Q: What surface does this minibinder cover on its target, an ArsR family DNA-binding transcriptional regulator from Actinomycetes?

A: It covers a mostly helical, largely hydrophobic patch, bordered by loops and charged side chains. Every structure and every effect on binding described here comes from a computational model and its assessment of the interface, not from measurement.

Q: The target sequence is: MRYRHPDRDQIRIDGVLSALGHPVRLAAVRVLDQGGRRNCGSVLEALGVAAKSTMTHHWRVLRESGVIRQEPSGRENLLTLRRDDLDARYPGLLDAALAGARTDGAEPSDAPSTSGGDARSTTGDRPRPQAGPGSTR

The starting binder is: QMSKEERLAIMKKLVKIMAKYAKAEGMSPDNDELIDSIIDGLFPNESEETKEELRRVFKEEMLK

Computed backbone of the complex, before any changes:
């Protein structure tokens, strides 16, 4: 099944802002910005979300706004961040959203964190550290 | 660690960038529901006082 995606010139600011204005969706975008093309399950695991059905709405919002591309590949859905389109359409917006949402000490995010030079942020290799289905250990 | 002042400056920069694009595409500065949703979604752990200031910055930038 093919998903509908807006062309670059059909992307609108109110849709993008609405899509990025949710902590779970922004965390998903951060994961995709770090990891490139990922299947839905990999993103869910990085976010610590157990129920795949709770994310179906979020994927749709992100997809229809033009923030992500979702493509079926076999039994999987592959997700990619449409960074080139967003940067061409709204230079600086995505980077600002990712920086602004990352407030120091504000949250142990479900998303993988990146390390800043000035804080105990996490990087992709942080051992939080469980291998459980939710997160940590 | 980021100071409170550094955090606020970053949040204001983001809000001004968003407002600039929103103005350019004709979003209404009176769309309070969308503006509130954006600020709450991006800054869920900030105080209501800070969120109100960020909302004010958003609207001011749109009106320039």
């Amino acid at each position: 099944m093919r998903y509908r995606h807006p062309d670059r010139d059909q992307i609108r600011i109110d849709g993008v802002l609405s899509a990025l204005g949710h902590p779970v969706r922004l965390a998903a975008v951060r994961v995709l910005d770090q990891g490139g093309r990922r299947n839905c399950g990999s993103v869910l695991e990085a976010l610590g979300v157990a129920a795949k059905s709770t994310m179906t709405h979020h994927w749709r919002v992100l997809r229809e706004s033009g923030v992500i591309r979702q493509e079926p590949s076999g039994r999987e859905n592959l997700l990619t961040l449409r960074r080139d389109d967003l940067d061409a359409r709204y230079p600086g917006l995505l980077d600002a959203a990712l920086a602004g949402a990352r407030t120091d000490g504000a949250e142990p995010s479900d998303a993988p964190s990146t390390s800043g030079g000035d804080a105990r942020s996490t990087t992709g290799d942080r051992p939080r550290p469980q291998a459980g289905p939710g997160s940590t250990r | 660690q980021m100071s409170k002042e550094e955090r606020l400056a970053i949040m204001k920069k983001l809000v001004k960038i968003m407002a600039k694009y929103a103005k350019a595409e004709g979003m209404s500065p009176d769309n309070d529901e969308l503006i509130d949703s954006i600020i709450d979604g991006l800054f869920p752990n900030e105080s209501e006082e800070t969120k109100e200031e960020l909302r004010r910055v958003f609207k001011e930038e749109m009106l320039k």

How do they fit together?

A: On the binder's first helix, Arg7 meets target Thr103, Leu14 covers target Ala96 and Ala97, and Met18, Tyr21 and Glu25 continue toward target Ile13 and Tyr90. The second helix presents Leu34, Ile38 and Leu42. Each step makes a mutation in the template, meaning the best design so far, and is judged against it.

Q: What does L34M do?

A: It is predicted to be neutral, so the template stays. Binder Leu34 rests against target Asp14 and Ser18, whereas methionine keeps only Asp14. Elsewhere, binder Pro44 picks up target Pro23.

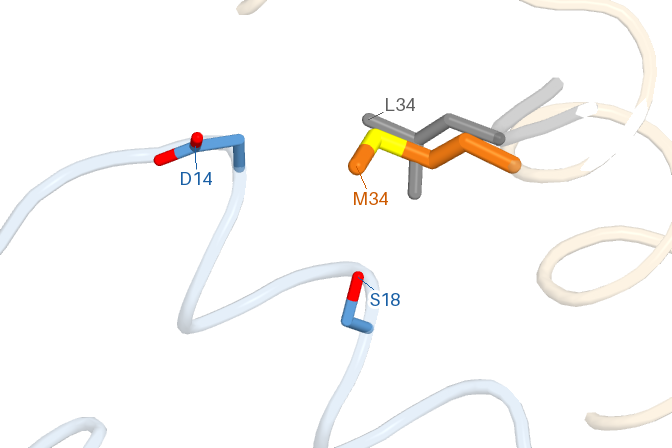
L34M near target Asp14 and Ser18, with the old side chain in gray, the new in orange and target residues in blue. The close-ups each come from a single predicted structure, whose polar contacts are dashed; the text follows the consensus of the predictions, so the two can differ.

Q: And M18V, on the first helix?

A: The modelled interface deteriorates sharply, and Met18 is kept. This binder methionine lies against target Leu17 and Leu93, while the valine variant has no reliable placement. A short, branched side chain probably cannot reach those leucines.

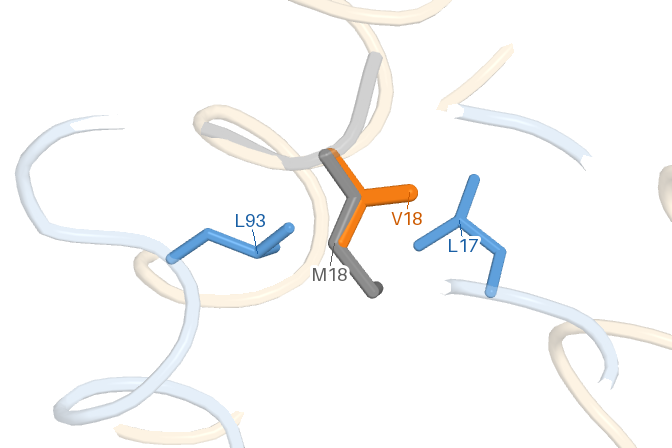
M18V with target Leu17 and Leu93.

Q: What happens with A22D?

A: It is a large predicted loss and is dropped. Binder Ala22, on the first helix, only grazes target Ile13. With aspartate the arrangement of the complex is uncertain, plausibly because a charge is costly to bury beside a hydrophobic side chain.

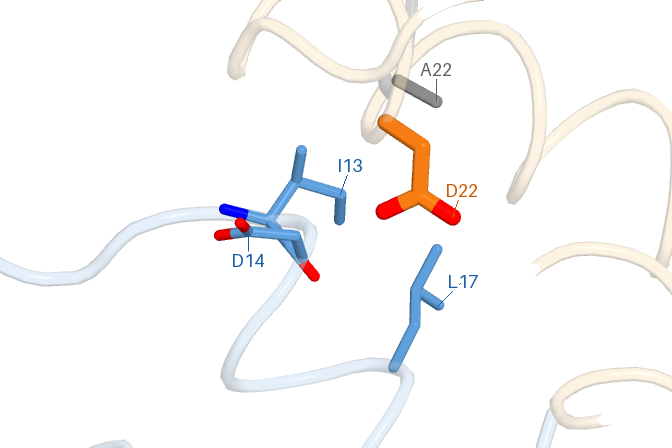
A22D laid onto the template's pose, near target Ile13, Asp14 and Leu17.

Q: How does E25Q fare?

A: It is expected to reduce affinity greatly, so Glu25 stays. This binder glutamate sits against target Ile13 and Tyr90, hydrogen-bonds to the Ile13 backbone and to Tyr90, and forms a salt bridge with target Arg89. Glutamine, similar in shape but uncharged, yields no dependable complex, which suggests that the charge matters.

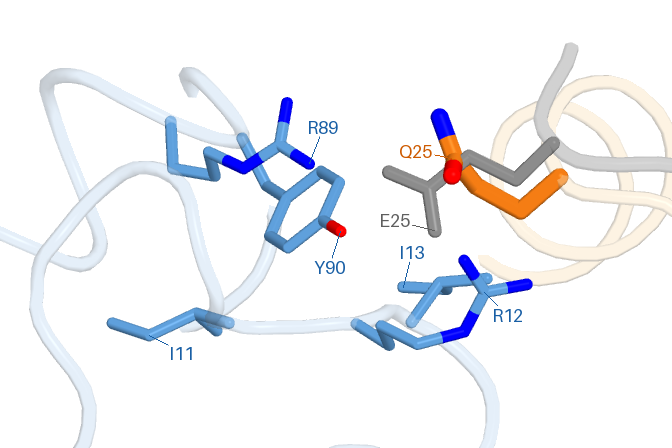
E25Q among target Ile13, Arg89 and Tyr90.

Q: What about M11R?

A: It is predicted to boost binding and joins the template. Binder Met11, on the first helix, has no consistent target contact, whereas arginine hydrogen-bonds to the backbone of target Thr103. A polar side chain seems to suit this edge of the site, even though binder Phe43 loses touch with target Gly100.

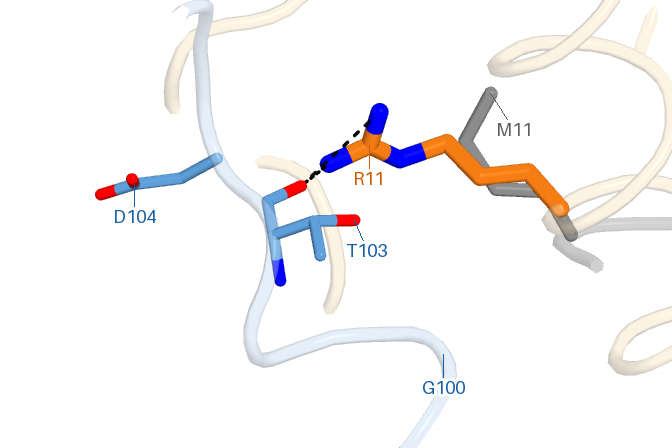
M11R beside target Gly100, Thr103 and Asp104.

Q: What comes of A22V?

A: It is predicted to be deleterious, and alanine remains. Binder Ala22 just brushes target Ile13 and Leu17 in this template. Valine presses against Ile13, and binder Met27 gains target Ile13 and Asp14, but binder Glu25 ends up near the like charge of Asp14. Crowding or repulsion may outweigh the added contact.

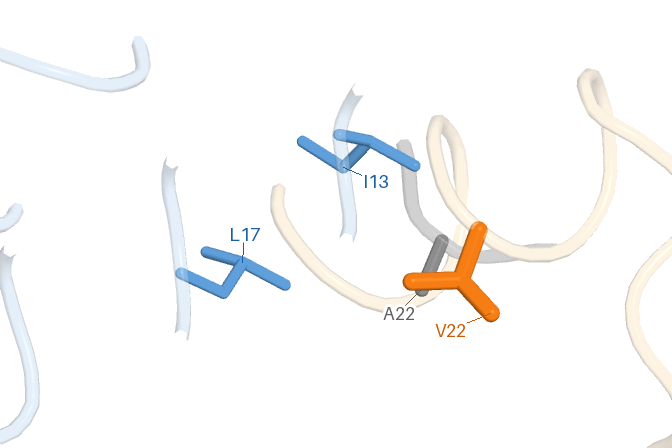
A22V with target Ile13 and Leu17.

Q: And E25H?

A: Predicted binding diminishes steeply, so the template is unchanged. The histidine variant cannot be placed with confidence. Its mostly uncharged ring is probably a poor substitute for the binder glutamate that links target Ile13, Arg89 and Tyr90.

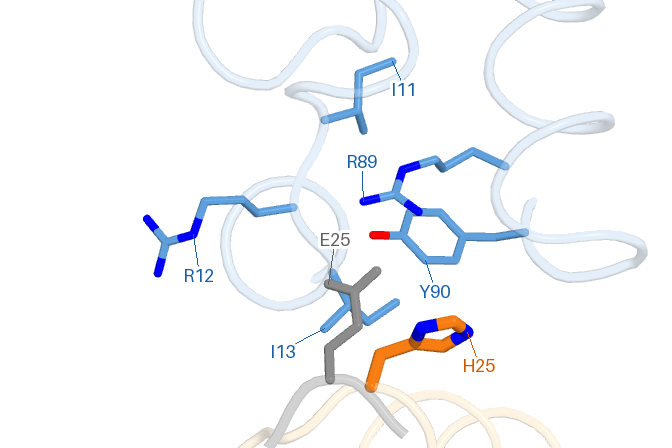
E25H near target Ile13, Arg89 and Tyr90.

Q: Where does A22R lead?

A: To a large predicted loss, and it is set aside. The binder alanine's light touch on target Ile13 and Leu17 gives way to an uncertain complex. Since acidic, hydrophobic and basic replacements all do worse, lack of room is the likeliest shared cause.

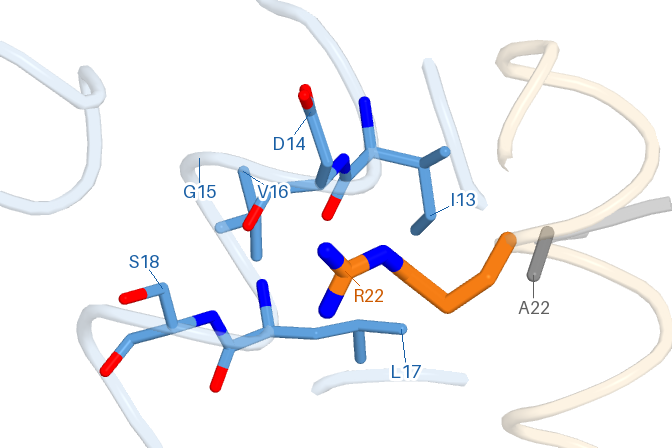
A22R laid onto the template's pose, along the target stretch from Ile13 to Ser18.

Q: What does I38R do on the second helix?

A: It is predicted to be strongly deleterious, so Ile38 stays. This binder isoleucine lies on target Leu17, and no trustworthy arrangement emerges with arginine. A long, charged side chain presumably disrupts that hydrophobic pairing.

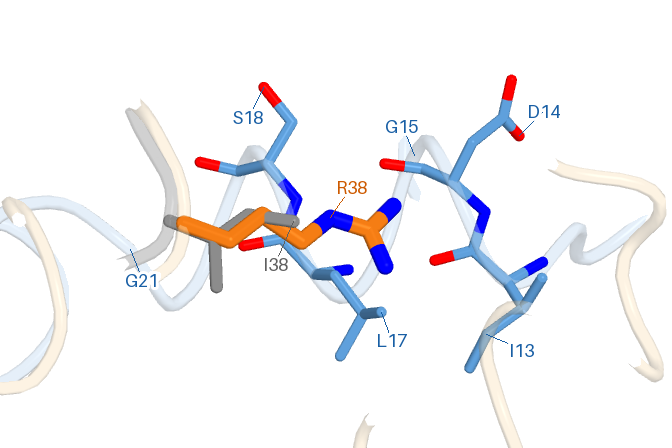
I38R laid onto the template's pose, with target residues including Asp14, Leu17, Ser18 and Gly21.

Q: How about P44Y?

A: The modelled interface improves, and the mutation is carried forward. Binder Pro44, in the loop after the second helix, only skims target Pro23. Tyrosine settles against target Pro23, Asp110 and Pro112, and aromatic rings often pair well with prolines. Binder Met27 also gains target Asp14, and binder Leu42 gains target Leu20, so part of the benefit may be indirect.

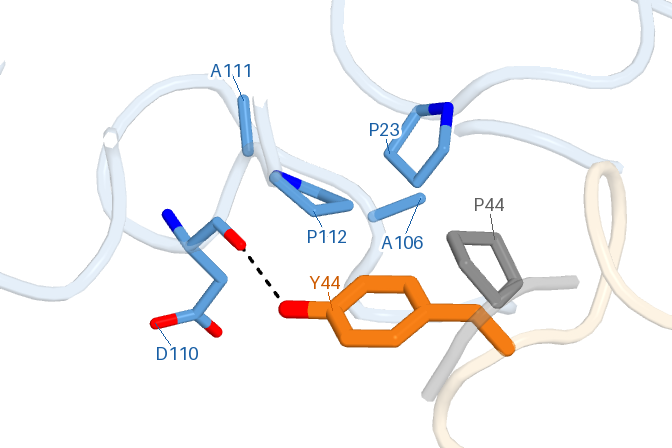
P44Y with target residues including Pro23, Asp110 and Pro112.

Q: What does E25Q do on this template?

A: Again it is a large predicted loss, and it is not kept. This time the contacts can be read: glutamine retains the packing and hydrogen bonds with target Ile13 and Tyr90, but lacks the salt bridge to target Arg89. That supports a role for the charge, although other contacts change too. Binder Arg11 loses a salt bridge that the template makes with target Asp104, binder Met2 and Met27 leave target Thr103 and Asp14 respectively, and binder Leu42 gains target Leu26.

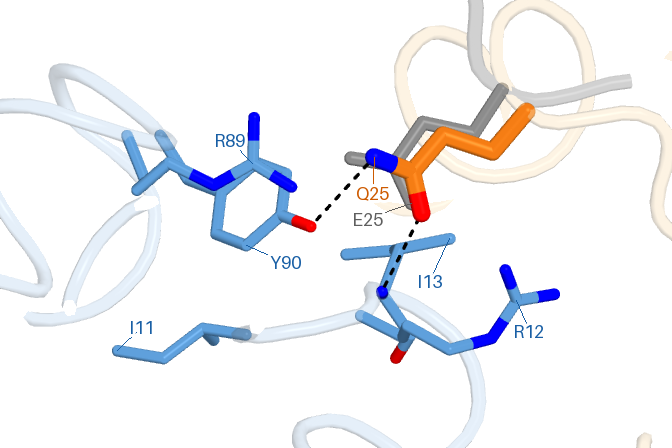
E25Q beside target Ile11, Arg12, Ile13, Arg89 and Tyr90.

Q: And Y21F?

A: Expected affinity is about the same, and tyrosine stays. Binder Tyr21 nestles among target Ile13, Tyr90, Pro91 and Leu93, hydrogen-bonding to the Pro91 backbone. With phenylalanine the binder shifts, giving up that bond and the Leu93 contact. The ring therefore seems more important than its hydroxyl.

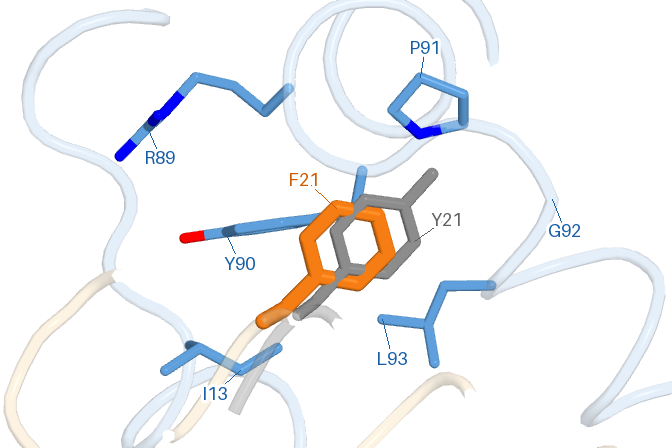
Y21F with target Ile13 and the stretch from Arg89 to Leu93.

Q: What is the effect of L42V?

A: It is predicted to diminish binding and is dropped. Binder Leu42 covers target Leu20 and Gly21. With valine the binder repositions, and the residue instead meets target Leu26, Ala97 and Gly100, with a hydrogen bond between its backbone and that of target Ala101. The first helix gains contacts too, but binder Met2 and Arg7 lose target Thr103, and binder Arg11 loses its salt bridge. Valine may be too short to hold the earlier arrangement.

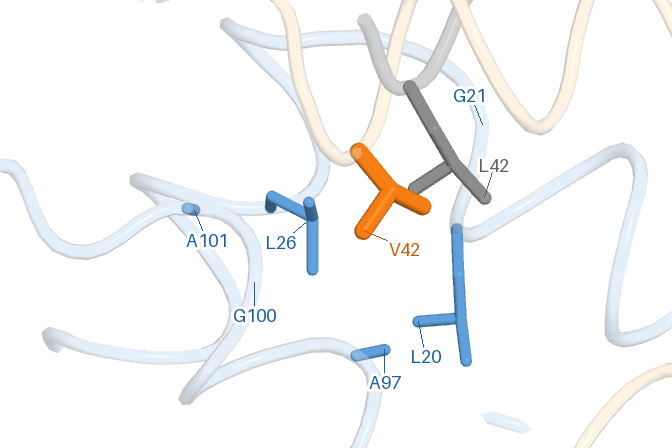
L42V among target Leu20, Gly21, Leu26, Ala97, Gly100 and Ala101.

Q: How does M27F turn out?

A: The modelled interface deteriorates, so Met27 remains. This binder loop residue touches target Asp14, and phenylalanine keeps that contact while adding target Ile13. The contacts do not explain the loss.

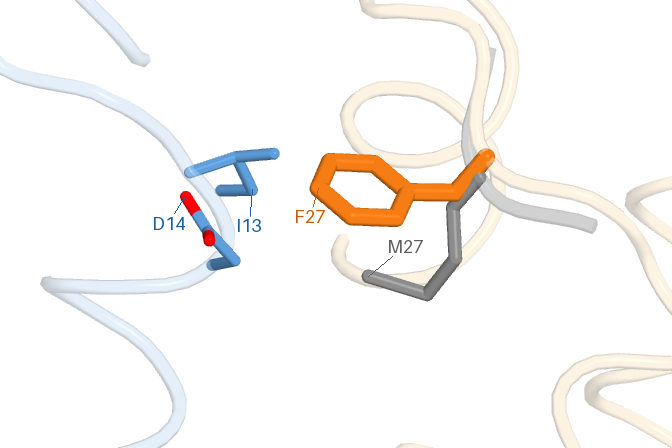
M27F near target Ile13 and Asp14, with the old binder laid onto the new pose.

Q: What about E25L?

A: A steep drop in affinity is expected, and glutamate stays. The variant has no reliable position on the target. Leucine could offer hydrophobic contact, but it cannot reproduce the binder glutamate's hydrogen bonds or its pairing with target Arg89. Like glutamine and histidine, it lacks the negative charge.

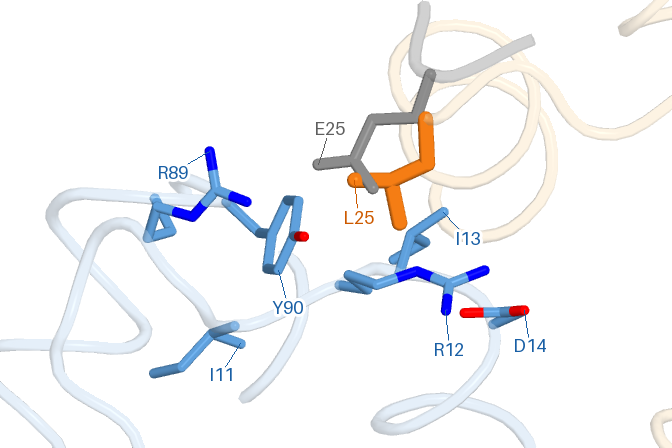
E25L laid onto the template's pose, near target Ile13, Arg89 and Tyr90.

Q: And S37A?

A: This step is predicted to be neutral, leaving the template as it is. Serine and alanine alike scarcely reach target Gly21 from the binder's second helix, so the hydroxyl appears to contribute little. Binder Ile10 gains target Ala99 without evident benefit.

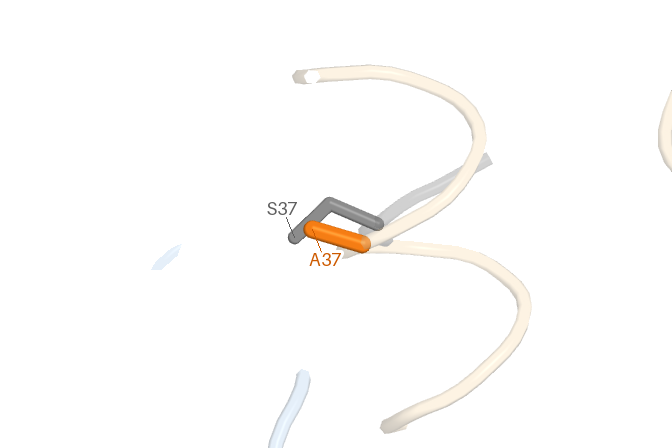
S37A, with no target residue close enough to be drawn.

Q: What does L42F do?

A: It is expected to enhance affinity and enters the template. Phenylalanine keeps the binder leucine's contacts with target Leu20 and Gly21 and extends to target Leu17. Taken with the loss for valine, this suggests a hydrophobic space that a larger side chain fills better.

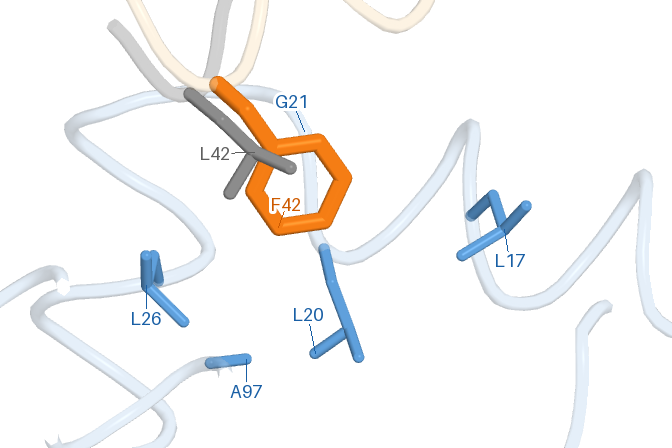
L42F with target Leu17, Leu20, Gly21, Leu26 and Ala97.

Q: How does R11Q compare?

A: Predicted binding hardly changes, so Arg11 is retained. The binder arginine hydrogen-bonds to target Thr103 and forms a salt bridge with target Asp104, while glutamine merely grazes target Gly100. The binder shifts, its Ile10 gaining target Ala99 and its Met2 losing Thr103. Arginine's particular bonds thus appear dispensable, and polarity may be enough here.

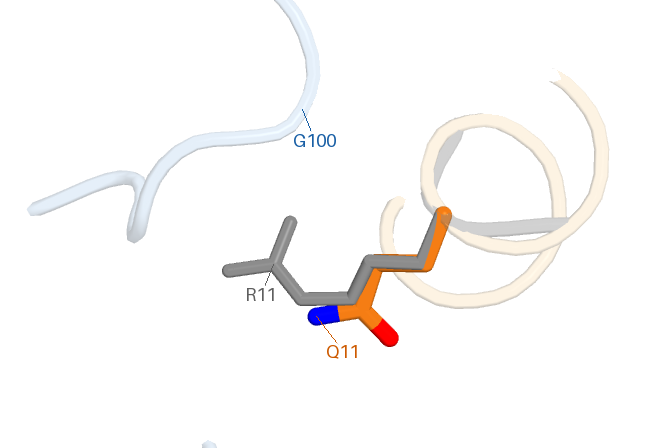
R11Q near target Gly100, with the old binder laid onto the new pose.

Q: And M2F?

A: It brings neither a predicted gain nor a loss, and Met2 stays. From the loop at the binder's amino terminus, either side chain rests on target Thr103, so the ring seems to add nothing.

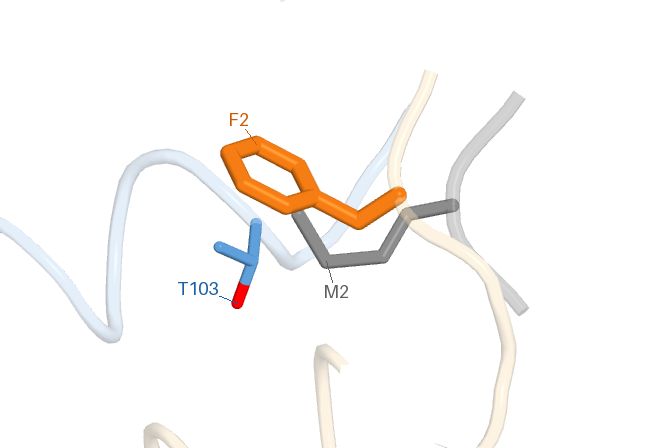
M2F beside target Thr103.

Q: Which design is best overall?

A: The one carrying M11R+L42F+P44Y. It is predicted to bind far better than the starting design, and its interface is modelled with confidence.

Its sequence is: QMSKEERLAIRKKLVKIMAKYAKAEGMSPDNDELIDSIIDGFFYNESEETKEELRRVFKEEMLK

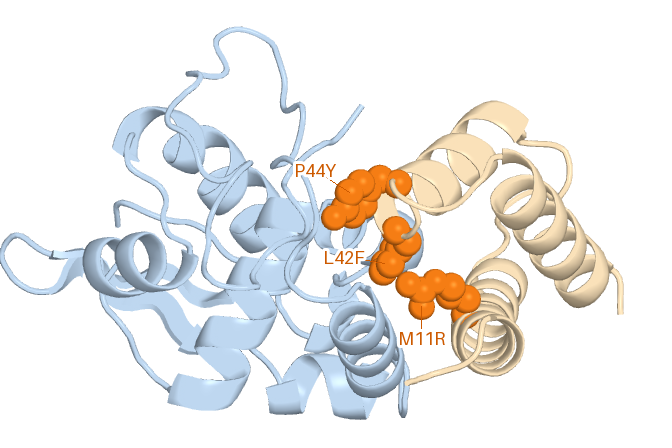
The whole final complex, with the target in pale blue, the binder in pale orange and the M11R+L42F+P44Y side chains as orange spheres.

Q: What, then, does this target want from a binder?

A: The predictions favor a hydrophobic center with a well-placed acid beside it. On the binder, that means a long nonpolar side chain such as Met18 and a nonpolar Ile38 against target Leu17, with a large one such as Phe42 spanning target Leu17, Leu20 and Gly21. Binder Glu25 supplies the acid, pairing with target Arg89 and hydrogen-bonding to target Ile13 and Tyr90. Binder Leu14 and Ile17 extend the hydrophobic face, though no step tests them.

Around that center, the predictions favor a small alanine at binder position 22, tyrosine at 44 against target Pro23, and a polar residue at 11, where arginine and glutamine do about equally well. Either tyrosine or phenylalanine serves at 21, and positions 2, 34 and 37 tolerate the replacements tried.

They disfavor removing the charge at binder position 25, enlarging 22, shortening 18 or 42 to valine, and placing arginine at 38 or phenylalanine at 27. Added contact alone is a poor guide, since A22V and M27F both touch more of the target and are still predicted to bind less well.